A nanobody against the toxin RelE

A tryptophan near the start of the target chain marked one edge of the site, on a strand beside a helical face of isoleucines and charged residues. The target was the addiction module toxin RelE from the Bacteroidota/Chlorobiota group, and the binder was a nanobody, numbered here sequentially along its chain.

Target sequence: MAKRVIWSHQAHINRKEILQYWNERNKSNQYSRKLNELIKNAVIQISIFPKIGIPTDFEDVRCKTLKDYRIFYKEESDTISILSIWDCRKNPDEIKKIL

Starting nanobody: QVQLQESGGGLVQAGGSLRLSCAASGTTSSINFMGWYRQAPGKERELVAGIFRDGSLLYADSVKGRFTISRDNAKNTVYLQMNSLKPEDTAVYYCAVIRVRMFGDSGFYYYWGQGTQVTVSS

In silico complex, binder last:
């Protein structure tokens, strides 16, 4: 059954920054619009199948890969919290600062 | 803001086929996912099949190879072709829509139909 989804403040910031990066790099919103749809689809899949992501070292936190990004989320009894969207090309040790 | 009209349920013998349809009306331009869930007596509602806005598909493992979901974008209608039906497919089938908003009241919005009974006799 699909769970209620909550976006953290950090995850909203991450999404906006990712989309803006591509808008500026490409001088167009064509790719960022497509990427935003892929993000929505991934979060829908998480809501339907909360165990779809790989467990992390942080208790109850899983991640689902989407292109060069990882979506970190936490499952609770009736909700899914989207914690962050991380660029896989960045130093993995930096993810600790935002989780 | 989204209204769902289901049809196509009924009684069928094992091995038979049924086709469900669901038409969405109202604020349909922002539908991100549309599909079918089912709920058998004493069980939780579970995903059967769905279509994302981009056309990609999602099926429960229990129905793969037997059920096919399709969409008519012009009519905002999805169809579930159910073949090789088994008694364990007996359930109320619900059309479902998920909308994801990123502006204003951001969040996930779930819309459900009233349900249509599918009964598969052995």
């Amino acid at each position: 059954m699909a769970k209620r989804v909550i976006w953290s403040h950090q995850a909203h910031i991450n999404r906006k920054e990712i989309l803006q990066y591509w808008n500026e790099r490409n001088k167009s919103n064509q790719y960022s619009r497509k990427l935003n749809e892929l993000i929505k689809n991934a979060v829908i899949q998480i809501s339907i199948f909360p165990k779809i992501g790989i467990p992390t070292d942080f208790e109850d936190v899983r991640c689902k890969t989407l292109k060069d990004y990882r979506i970190f989320y936490k499952e609770e009894s009736d909700t899914i919290s989207i914690l962050s969207i991380w660029d896989c090309r960045k130093n993995p040790d930096e993810i600790k600062k935002i989780l | 803001q989204v209204q769902l009209q289901e049809s196509g349920g009924g009684l069928v013998q094992a091995g038979g086929s049924l086709r469900l349809s669901c038409a969405a009306s109202g604020t349909t331009s922002s539908i991100n996912f549309m599909g079918w869930y089912r709920q058998a007596p004493g069980k939780e509602r579970e995903l059967v099949a769905g279509i994302f806005r981009d056309g990609s598909l999602l099926y429960a493992d229990s129905v793969k190879g037997r059920f096919t979901i399709s969409r008519d974008n012009a009519k905002n209608t999805v169809y579930l072709q159910m073949n090789s039906l088994k008694p364990e497919d007996t359930a109320v089938y619900y059309c479902a829509v998920i909308r994801v908003r990123m502006f204003g009241d951001s969040g996930f919005y779930y819309y459900w139909g009233q349900g249509t009974q599918v009964t598969v006799s052995s």

Every structure and every verdict on binding came from computation, and none from experiment. A script chose the substitutions, applying each set to the running best.

Step 1. We began in the binder's CDR2 with p.Phe52Gly and p.Asp54Thr. Phe52 had rested against target Asn41, Ile44 and Gln45, while Asp54 hydrogen-bonded to Asn41. Introduced into the starting design, the pair produced a large predicted loss in binding. No reliable pose emerged, perhaps because glycine left the helix uncovered.

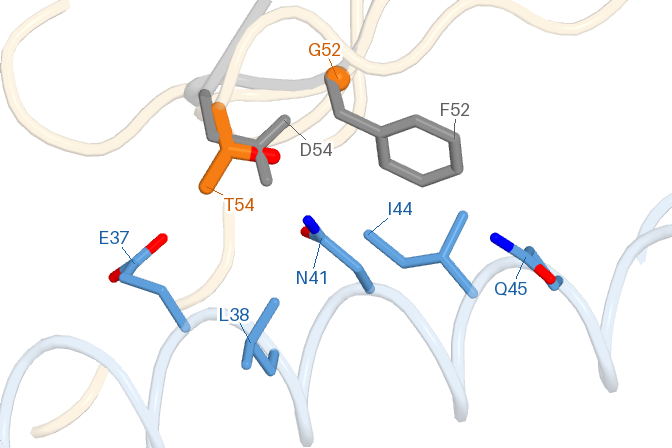
Substitutions p.Phe52Gly and p.Asp54Thr, laid onto the earlier pose near target Asn41, Ile44 and Gln45, with old side chains gray, new ones orange and target residues blue. Here and below, any dashes link polar atoms that lie close in one sampled model; the text follows the consensus of the predictions, so the two can differ.

Step 2. Next, p.Asp54Thr returned with p.Asn32Asp in CDR1, where asparagine had only grazed target Glu37, Lys40, Asn41 and Ile44. The way I saw it, this was a predicted gain for binding, and it became the running best. Asp32 formed a salt bridge with Lys40, plausibly outweighing repulsion from Glu37, and Thr54 kept the bond to Asn41. Binder Gly107 also gained a backbone hydrogen bond with target Val5, and binder Phe108 reached target Ser47.

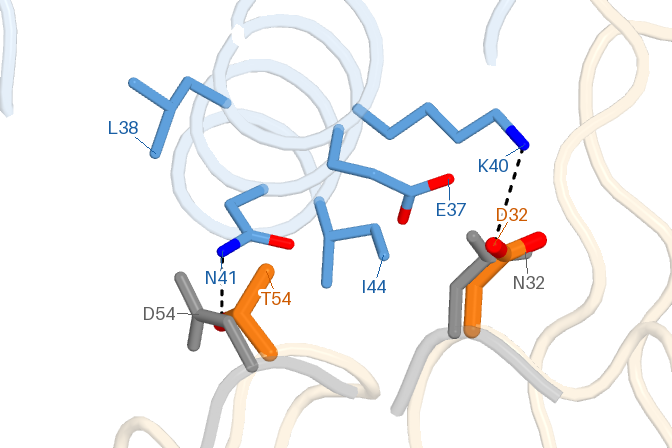
Substitutions p.Asn32Asp and p.Asp54Thr beside target Glu37, Lys40 and Asn41.

Step 3. In CDR3 came p.Arg99Ile and p.Met102Phe. Arg99 had no persistent contact; Met102 lay against target Trp7, Arg15 and Lys40, its backbone bonding to His12. Once both were introduced, the modelled interaction persisted essentially unaltered, and neither was kept. Ile99 also stayed clear, while Phe102 added target Asn36 but lost the His12 bond, possibly an even trade.

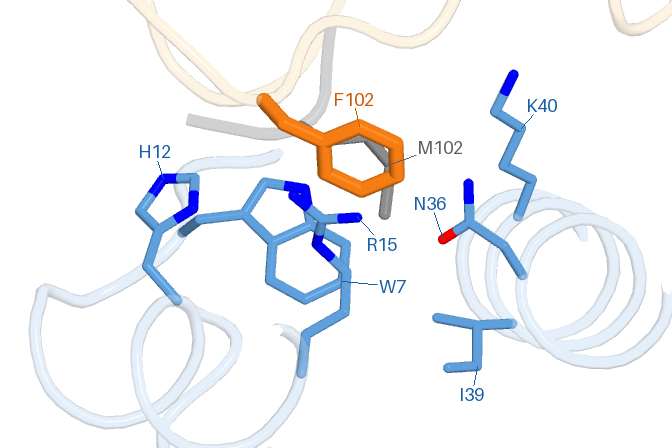
Substitution p.Met102Phe among target Trp7, His12, Arg15, Asn36 and Lys40.

Step 4. Then came p.Phe33Met and p.Phe103His. Phe33, in CDR1, had covered target Ile44 and Ile48, and Phe103 leaned on target His12. Here the pair lowered predicted binding. Met33 still reached both isoleucines, but His103 made no lasting contact. A flexible chain may have covered the isoleucines less well than a ring, though either substitution could have been responsible.

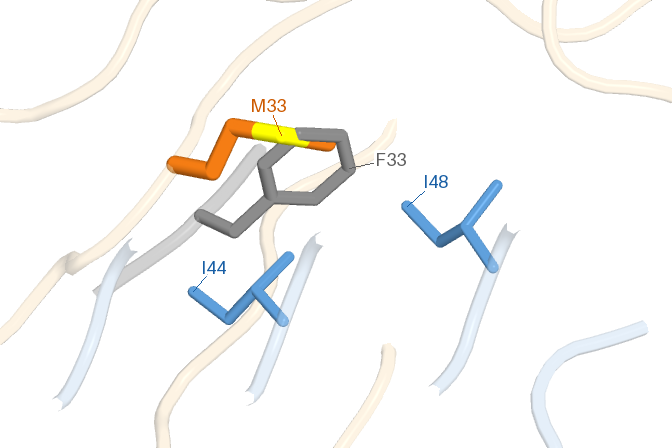
Substitution p.Phe33Met facing target Ile44 and Ile48.

Step 5. Now p.Met102Phe was paired with p.Phe103Glu, replacing the methionine against target Trp7, Arg15 and Lys40 and the ring against His12. Introducing them raised the binder's predicted affinity, and both joined the running best. Phe102 added target Asn36, this time keeping the backbone bond to His12, which Glu103 merely brushed. A ring probably suited the tryptophan and the long basic side chains, but given step 3, I could not credit it alone.

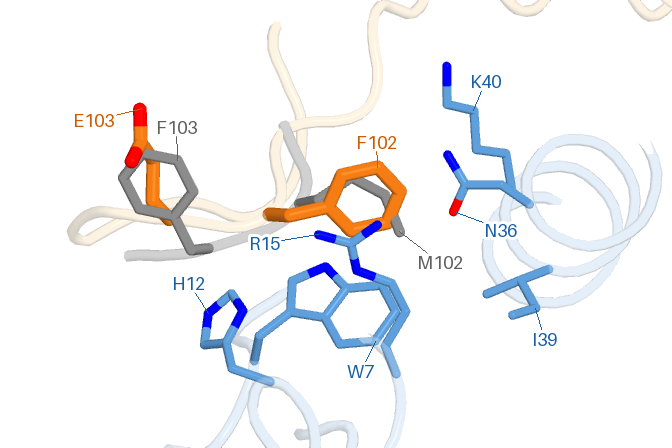
Substitutions p.Met102Phe and p.Phe103Glu near target Trp7, His12, Arg15 and Lys40.

Step 6. The substitutions p.Phe52Asp and p.Phe102Tyr altered the ring on target Asn41, Ile44 and Gln45 and the ring beside target Trp7. Introduced into the running best, they produced a large loss in computed binding. Tyr102 kept much of the packing and hydrogen-bonded to target Asn36, but Asp52 touched only Asn41. Despite new contacts elsewhere, I suspected the loss of nonpolar cover over Ile44.

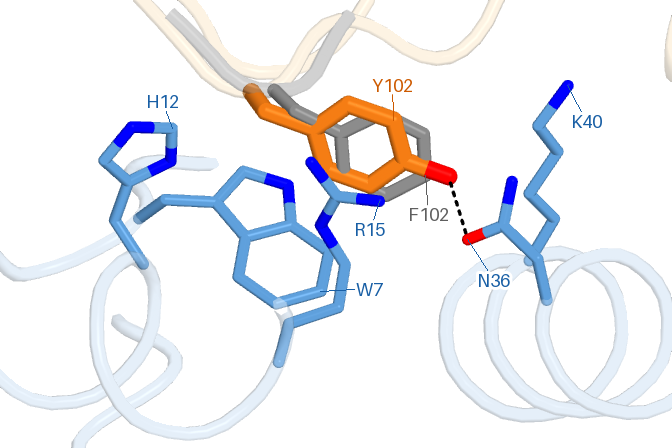
Substitution p.Phe102Tyr among target Trp7, Arg15, Asn36 and Lys40.

Step 7. Here we had p.Phe33Leu and p.Tyr110Leu. Phe33 had spanned target Ile44 and Ile48; Tyr110, in CDR3, lay on target Ala2 and Lys3 and bonded to the Lys3 backbone. As I read the prediction, this was a loss for binding. Leu33 reached only Ile44, Leu110 scarcely met Ala2, and binder Phe108 left target Val43. Both leucines seemed too short for the job.

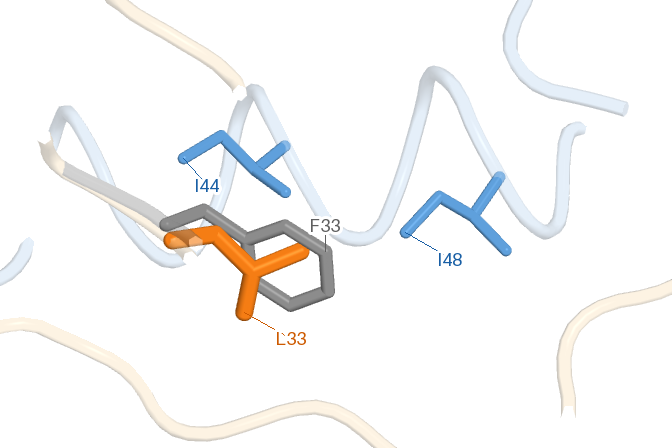
Substitution p.Phe33Leu beside target Ile44 and Ile48.

Step 8. With p.Asp32Ile and p.Arg53Ile, the script changed the binder's salt-bridge partners for target Lys40 and Glu37, respectively. Once they were introduced, the modelled interaction weakened sharply. No dependable pose remained, presumably because isoleucine could answer neither charge.

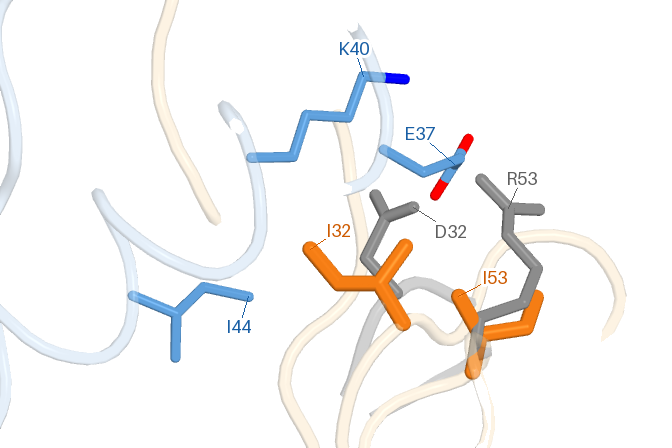
Substitutions p.Asp32Ile and p.Arg53Ile near target Glu37 and Lys40.

Step 9. Back in CDR2 came p.Phe52His and p.Leu58Ile, at residues that had touched target Asn41, Ile44 and Gln45, and target Phe49, respectively. Here predicted binding fell steeply. His52 retained only Asn41, although Ile58 reached both Ile48 and Phe49. The pose shifted, and binder Arg45, Leu47 and Thr54 each lost a contact. A polar ring was apparently a poor stand-in for phenylalanine.

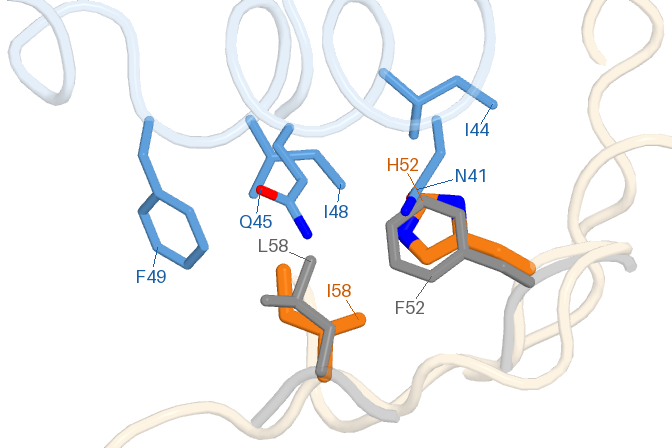
Substitutions p.Phe52His and p.Leu58Ile along target Asn41, Ile44, Gln45, Ile48 and Phe49.

Step 10. The CDR3 substitutions p.Asp105Gly and p.Ser106Asp replaced residues that had skimmed the target strand, at Arg4 and Ile6 and at Val5, respectively. Introducing them kept predicted affinity about level, so neither was retained. Gly105 only brushed Ile6, while Asp106 made a salt bridge with Arg4. Such a bridge at the rim may have been worth little in water.

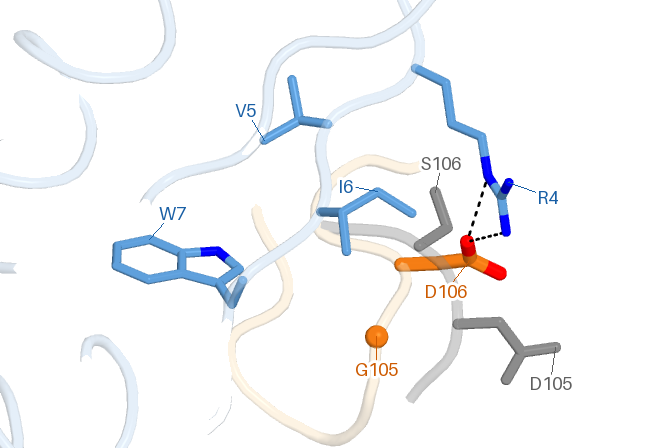
Substitutions p.Asp105Gly and p.Ser106Asp along target Arg4, Val5, Ile6 and Trp7.

Step 11. Next were p.Phe102Trp and p.Phe108Leu. Phe102 had nestled among target Trp7, Arg15, Asn36 and Lys40, and Phe108 among Val5, Val43, Ile44 and Ser47. Introduced into the running best, they produced no net change in predicted binding and were set aside. Trp102 kept that packing without the His12 bond, and Leu108 lost only Ser47. Binder Tyr110 switched its hydrogen bond from target Lys3 to Ser47. Both positions seemed to tolerate another sizeable hydrophobe.

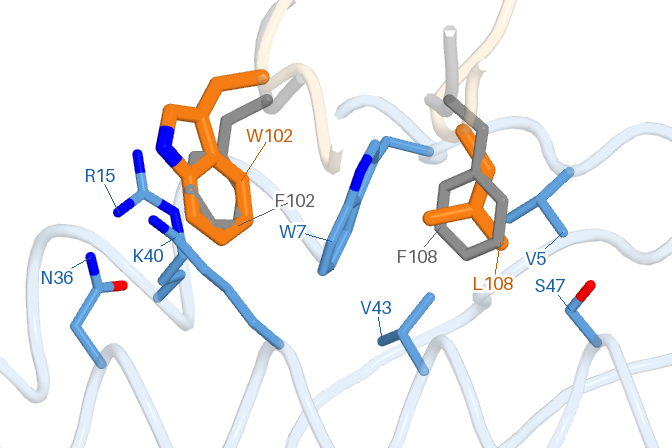
Substitutions p.Phe102Trp and p.Phe108Leu with target Val5, Trp7, Arg15, Lys40 and Val43.

Step 12. Then p.Ser56Tyr, in CDR2, accompanied p.Glu103Phe; the old residues had only grazed target Asn41 and His12, respectively. To my eye, the computed result was a loss for binding. Tyr56 skimmed Asn41 and Gln45, and Phe103 hardly met His12. Binder Thr54 left target Glu37, while binder Tyr110 gained a bond to target Ser47. These contacts did not really explain the decline.

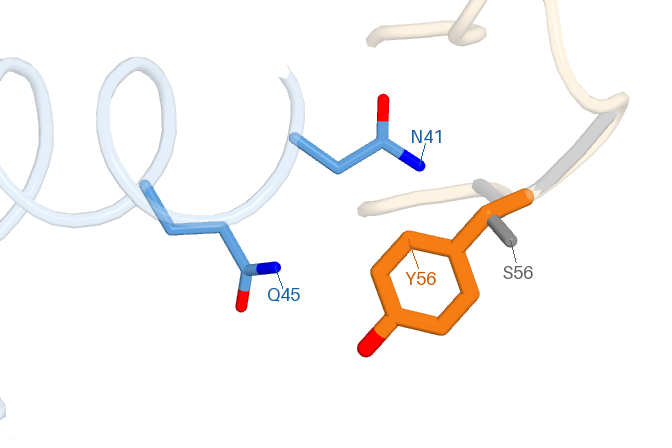
Substitution p.Ser56Tyr near target Asn41 and Gln45.

Step 13. The pair p.Arg101Phe and p.Phe102Glu changed a residue whose backbone bonded to target Trp7 and the ring that lay against Trp7. Once they were introduced, the predicted interaction weakened. Phe101 barely reached Trp7, and Glu102 left it, instead making hydrogen bonds with target Arg15 and Asn36 and a salt bridge with Lys40. Backbone bonds to target Met1 and Val5 also vanished. The new polar contacts apparently could not repay those losses.

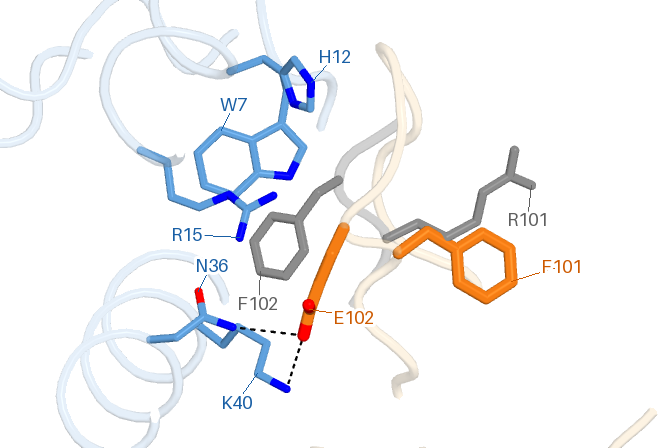
Substitutions p.Arg101Phe and p.Phe102Glu around target Trp7, Arg15, Asn36 and Lys40.

Step 14. We then had p.Asp32Gln and p.Phe102Ser, replacing the salt-bridge partner of target Lys40 and the ring beside target Trp7. Here the pair lowered computed binding. Gln32 hydrogen-bonded to target Glu37 and Asn41 and lay against Lys40 and Ile44, but Ser102 held no stable contact, and binder Gly107 lost its bond to target Val5. Losing the charge, the ring or both could have accounted for it.

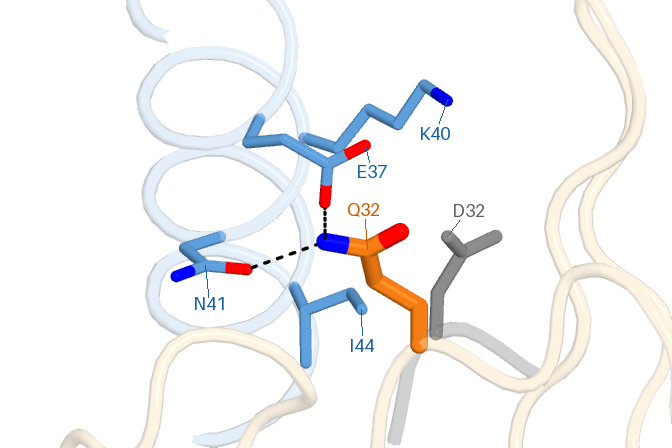
Substitution p.Asp32Gln among target Glu37, Lys40, Asn41 and Ile44.

Step 15. Now p.Phe33Leu came with p.Arg53Glu. Phe33 had covered target Ile44 and Ile48, while Arg53 paired with target Glu37, close to Lys40. Introducing them greatly lowered the binder's predicted affinity. Leu33 again missed Ile48, and Glu53 put a negative charge beside Glu37. Turning attraction into repulsion probably explained why the drop exceeded that in step 7.

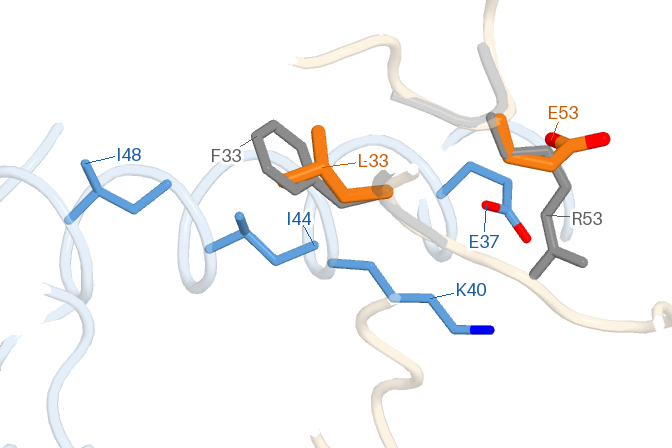
Substitutions p.Phe33Leu and p.Arg53Glu facing target Glu37, Lys40, Ile44 and Ile48.

Step 16. The substitutions p.Phe52Leu and p.Phe108Leu replaced two rings that met target Ile44 from CDR2 and CDR3. Introduced into the running best, they produced no appreciable change in modelled binding and were not carried forward. Leu108 kept only target Val5 and Val43, but Leu52 held Asn41, Ile44 and Gln45. Set against glycine, aspartate and histidine, this suggested that position 52 needed nonpolar bulk more than aromaticity.

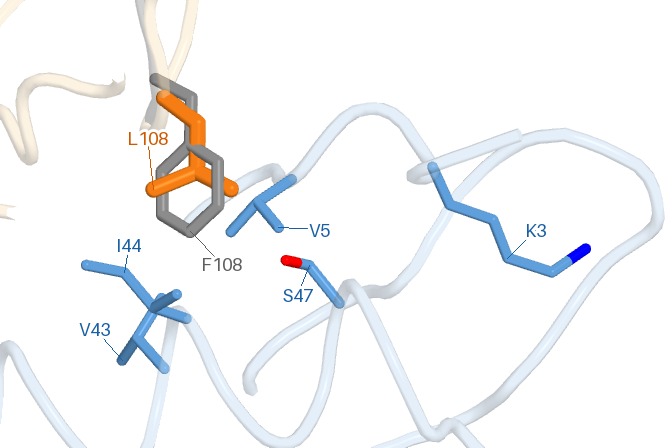
Substitution p.Phe108Leu near target Val5, Val43, Ile44 and Ser47.

Step 17. Next came p.Asp32Tyr and p.Tyr110Phe, at the partner of target Lys40 and the residue bonded to the target Lys3 backbone. The way I saw it, this was a heavy predicted loss for binding. The model found no convincing pose. Tyrosine may have crowded position 32 while removing its charge, and Phe110 lacked a hydroxyl for hydrogen bonding.

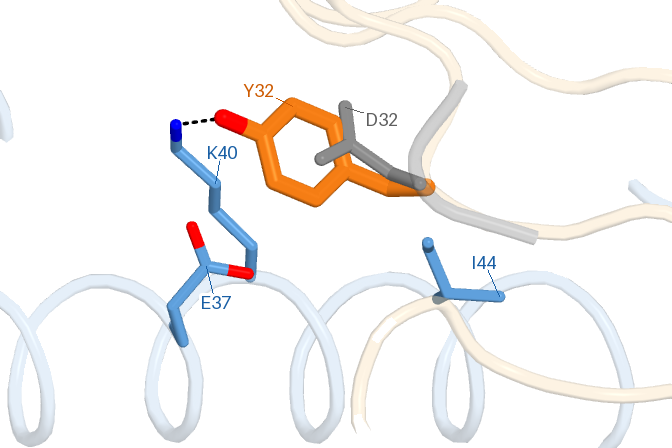
Substitution p.Asp32Tyr near target Glu37, Lys40 and Ile44.

Step 18. With p.Phe33Asp and p.Glu103Asp, the script changed the ring over target Ile44 and Ile48 and the glutamate skimming target His12. Once both were introduced, the computed interaction weakened drastically. No pose could be trusted. A carboxylate against two isoleucines seemed a likelier cause than shortening a peripheral acid.

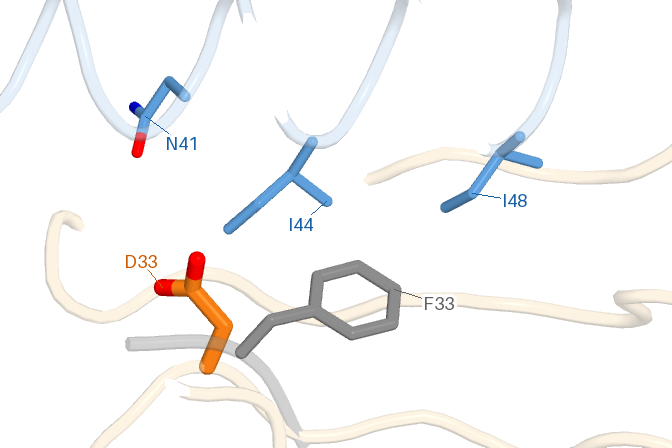
Substitution p.Phe33Asp, laid onto the earlier pose by target Asn41, Ile44 and Ile48.

Step 19. Here p.Asp32Tyr was joined by p.Glu103Gln; the old acids had paired with target Lys40 and brushed target His12, respectively. The pair lowered predicted binding severely, again leaving no credible pose. Because this echoed step 17 with a different companion, the tyrosine at position 32 was my main suspect.

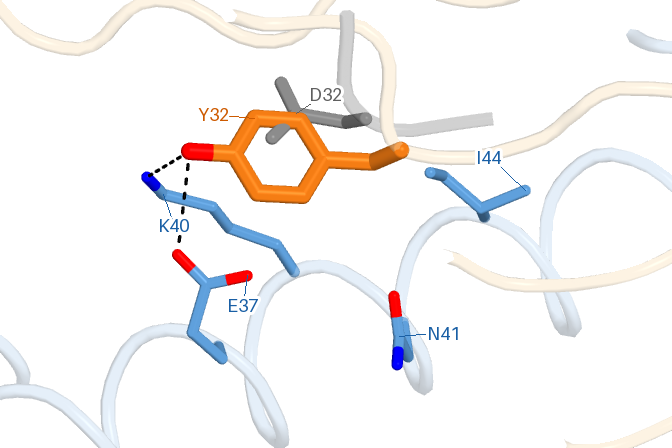
Substitution p.Asp32Tyr amid target Glu37, Lys40, Asn41 and Ile44.

The best design overall was therefore that of step 5, carrying p.Asn32Asp, p.Asp54Thr, p.Met102Phe and p.Phe103Glu. It was predicted to bind far better than the start, with a confidently modelled interface.

Final nanobody: QVQLQESGGGLVQAGGSLRLSCAASGTTSSIDFMGWYRQAPGKERELVAGIFRTGSLLYADSVKGRFTISRDNAKNTVYLQMNSLKPEDTAVYYCAVIRVRFEGDSGFYYYWGQGTQVTVSS

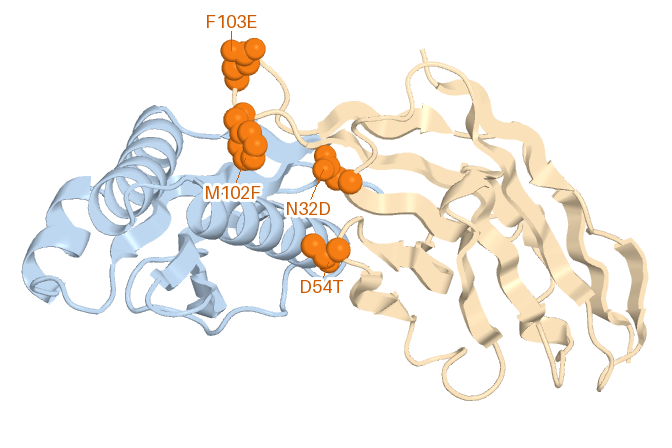
The final complex, with the target pale blue, the binder pale orange and side chains differing from the start as orange spheres.

So what did this target want? Since substitutions came in pairs, each preference remained an inference. The predictions favored nonpolar cover over target Ile44 and Ile48, with phenylalanine at binder position 33 and phenylalanine or leucine at 52 and 108. They favored complementary charges on the same helix, binder Asp32 for target Lys40 and binder Arg53 for target Glu37. Beside target Trp7 they favored a large aromatic at binder position 102, with glutamate next door at 103. Along the start of the target chain, they favored keeping binder Tyr110 and the backbone bonds from binder Arg101 and Gly107. They disfavored tiny or polar residues at binder positions 52 and 102, anything tried in place of Phe33, bulky uncharged residues at 32, and an acid at 53.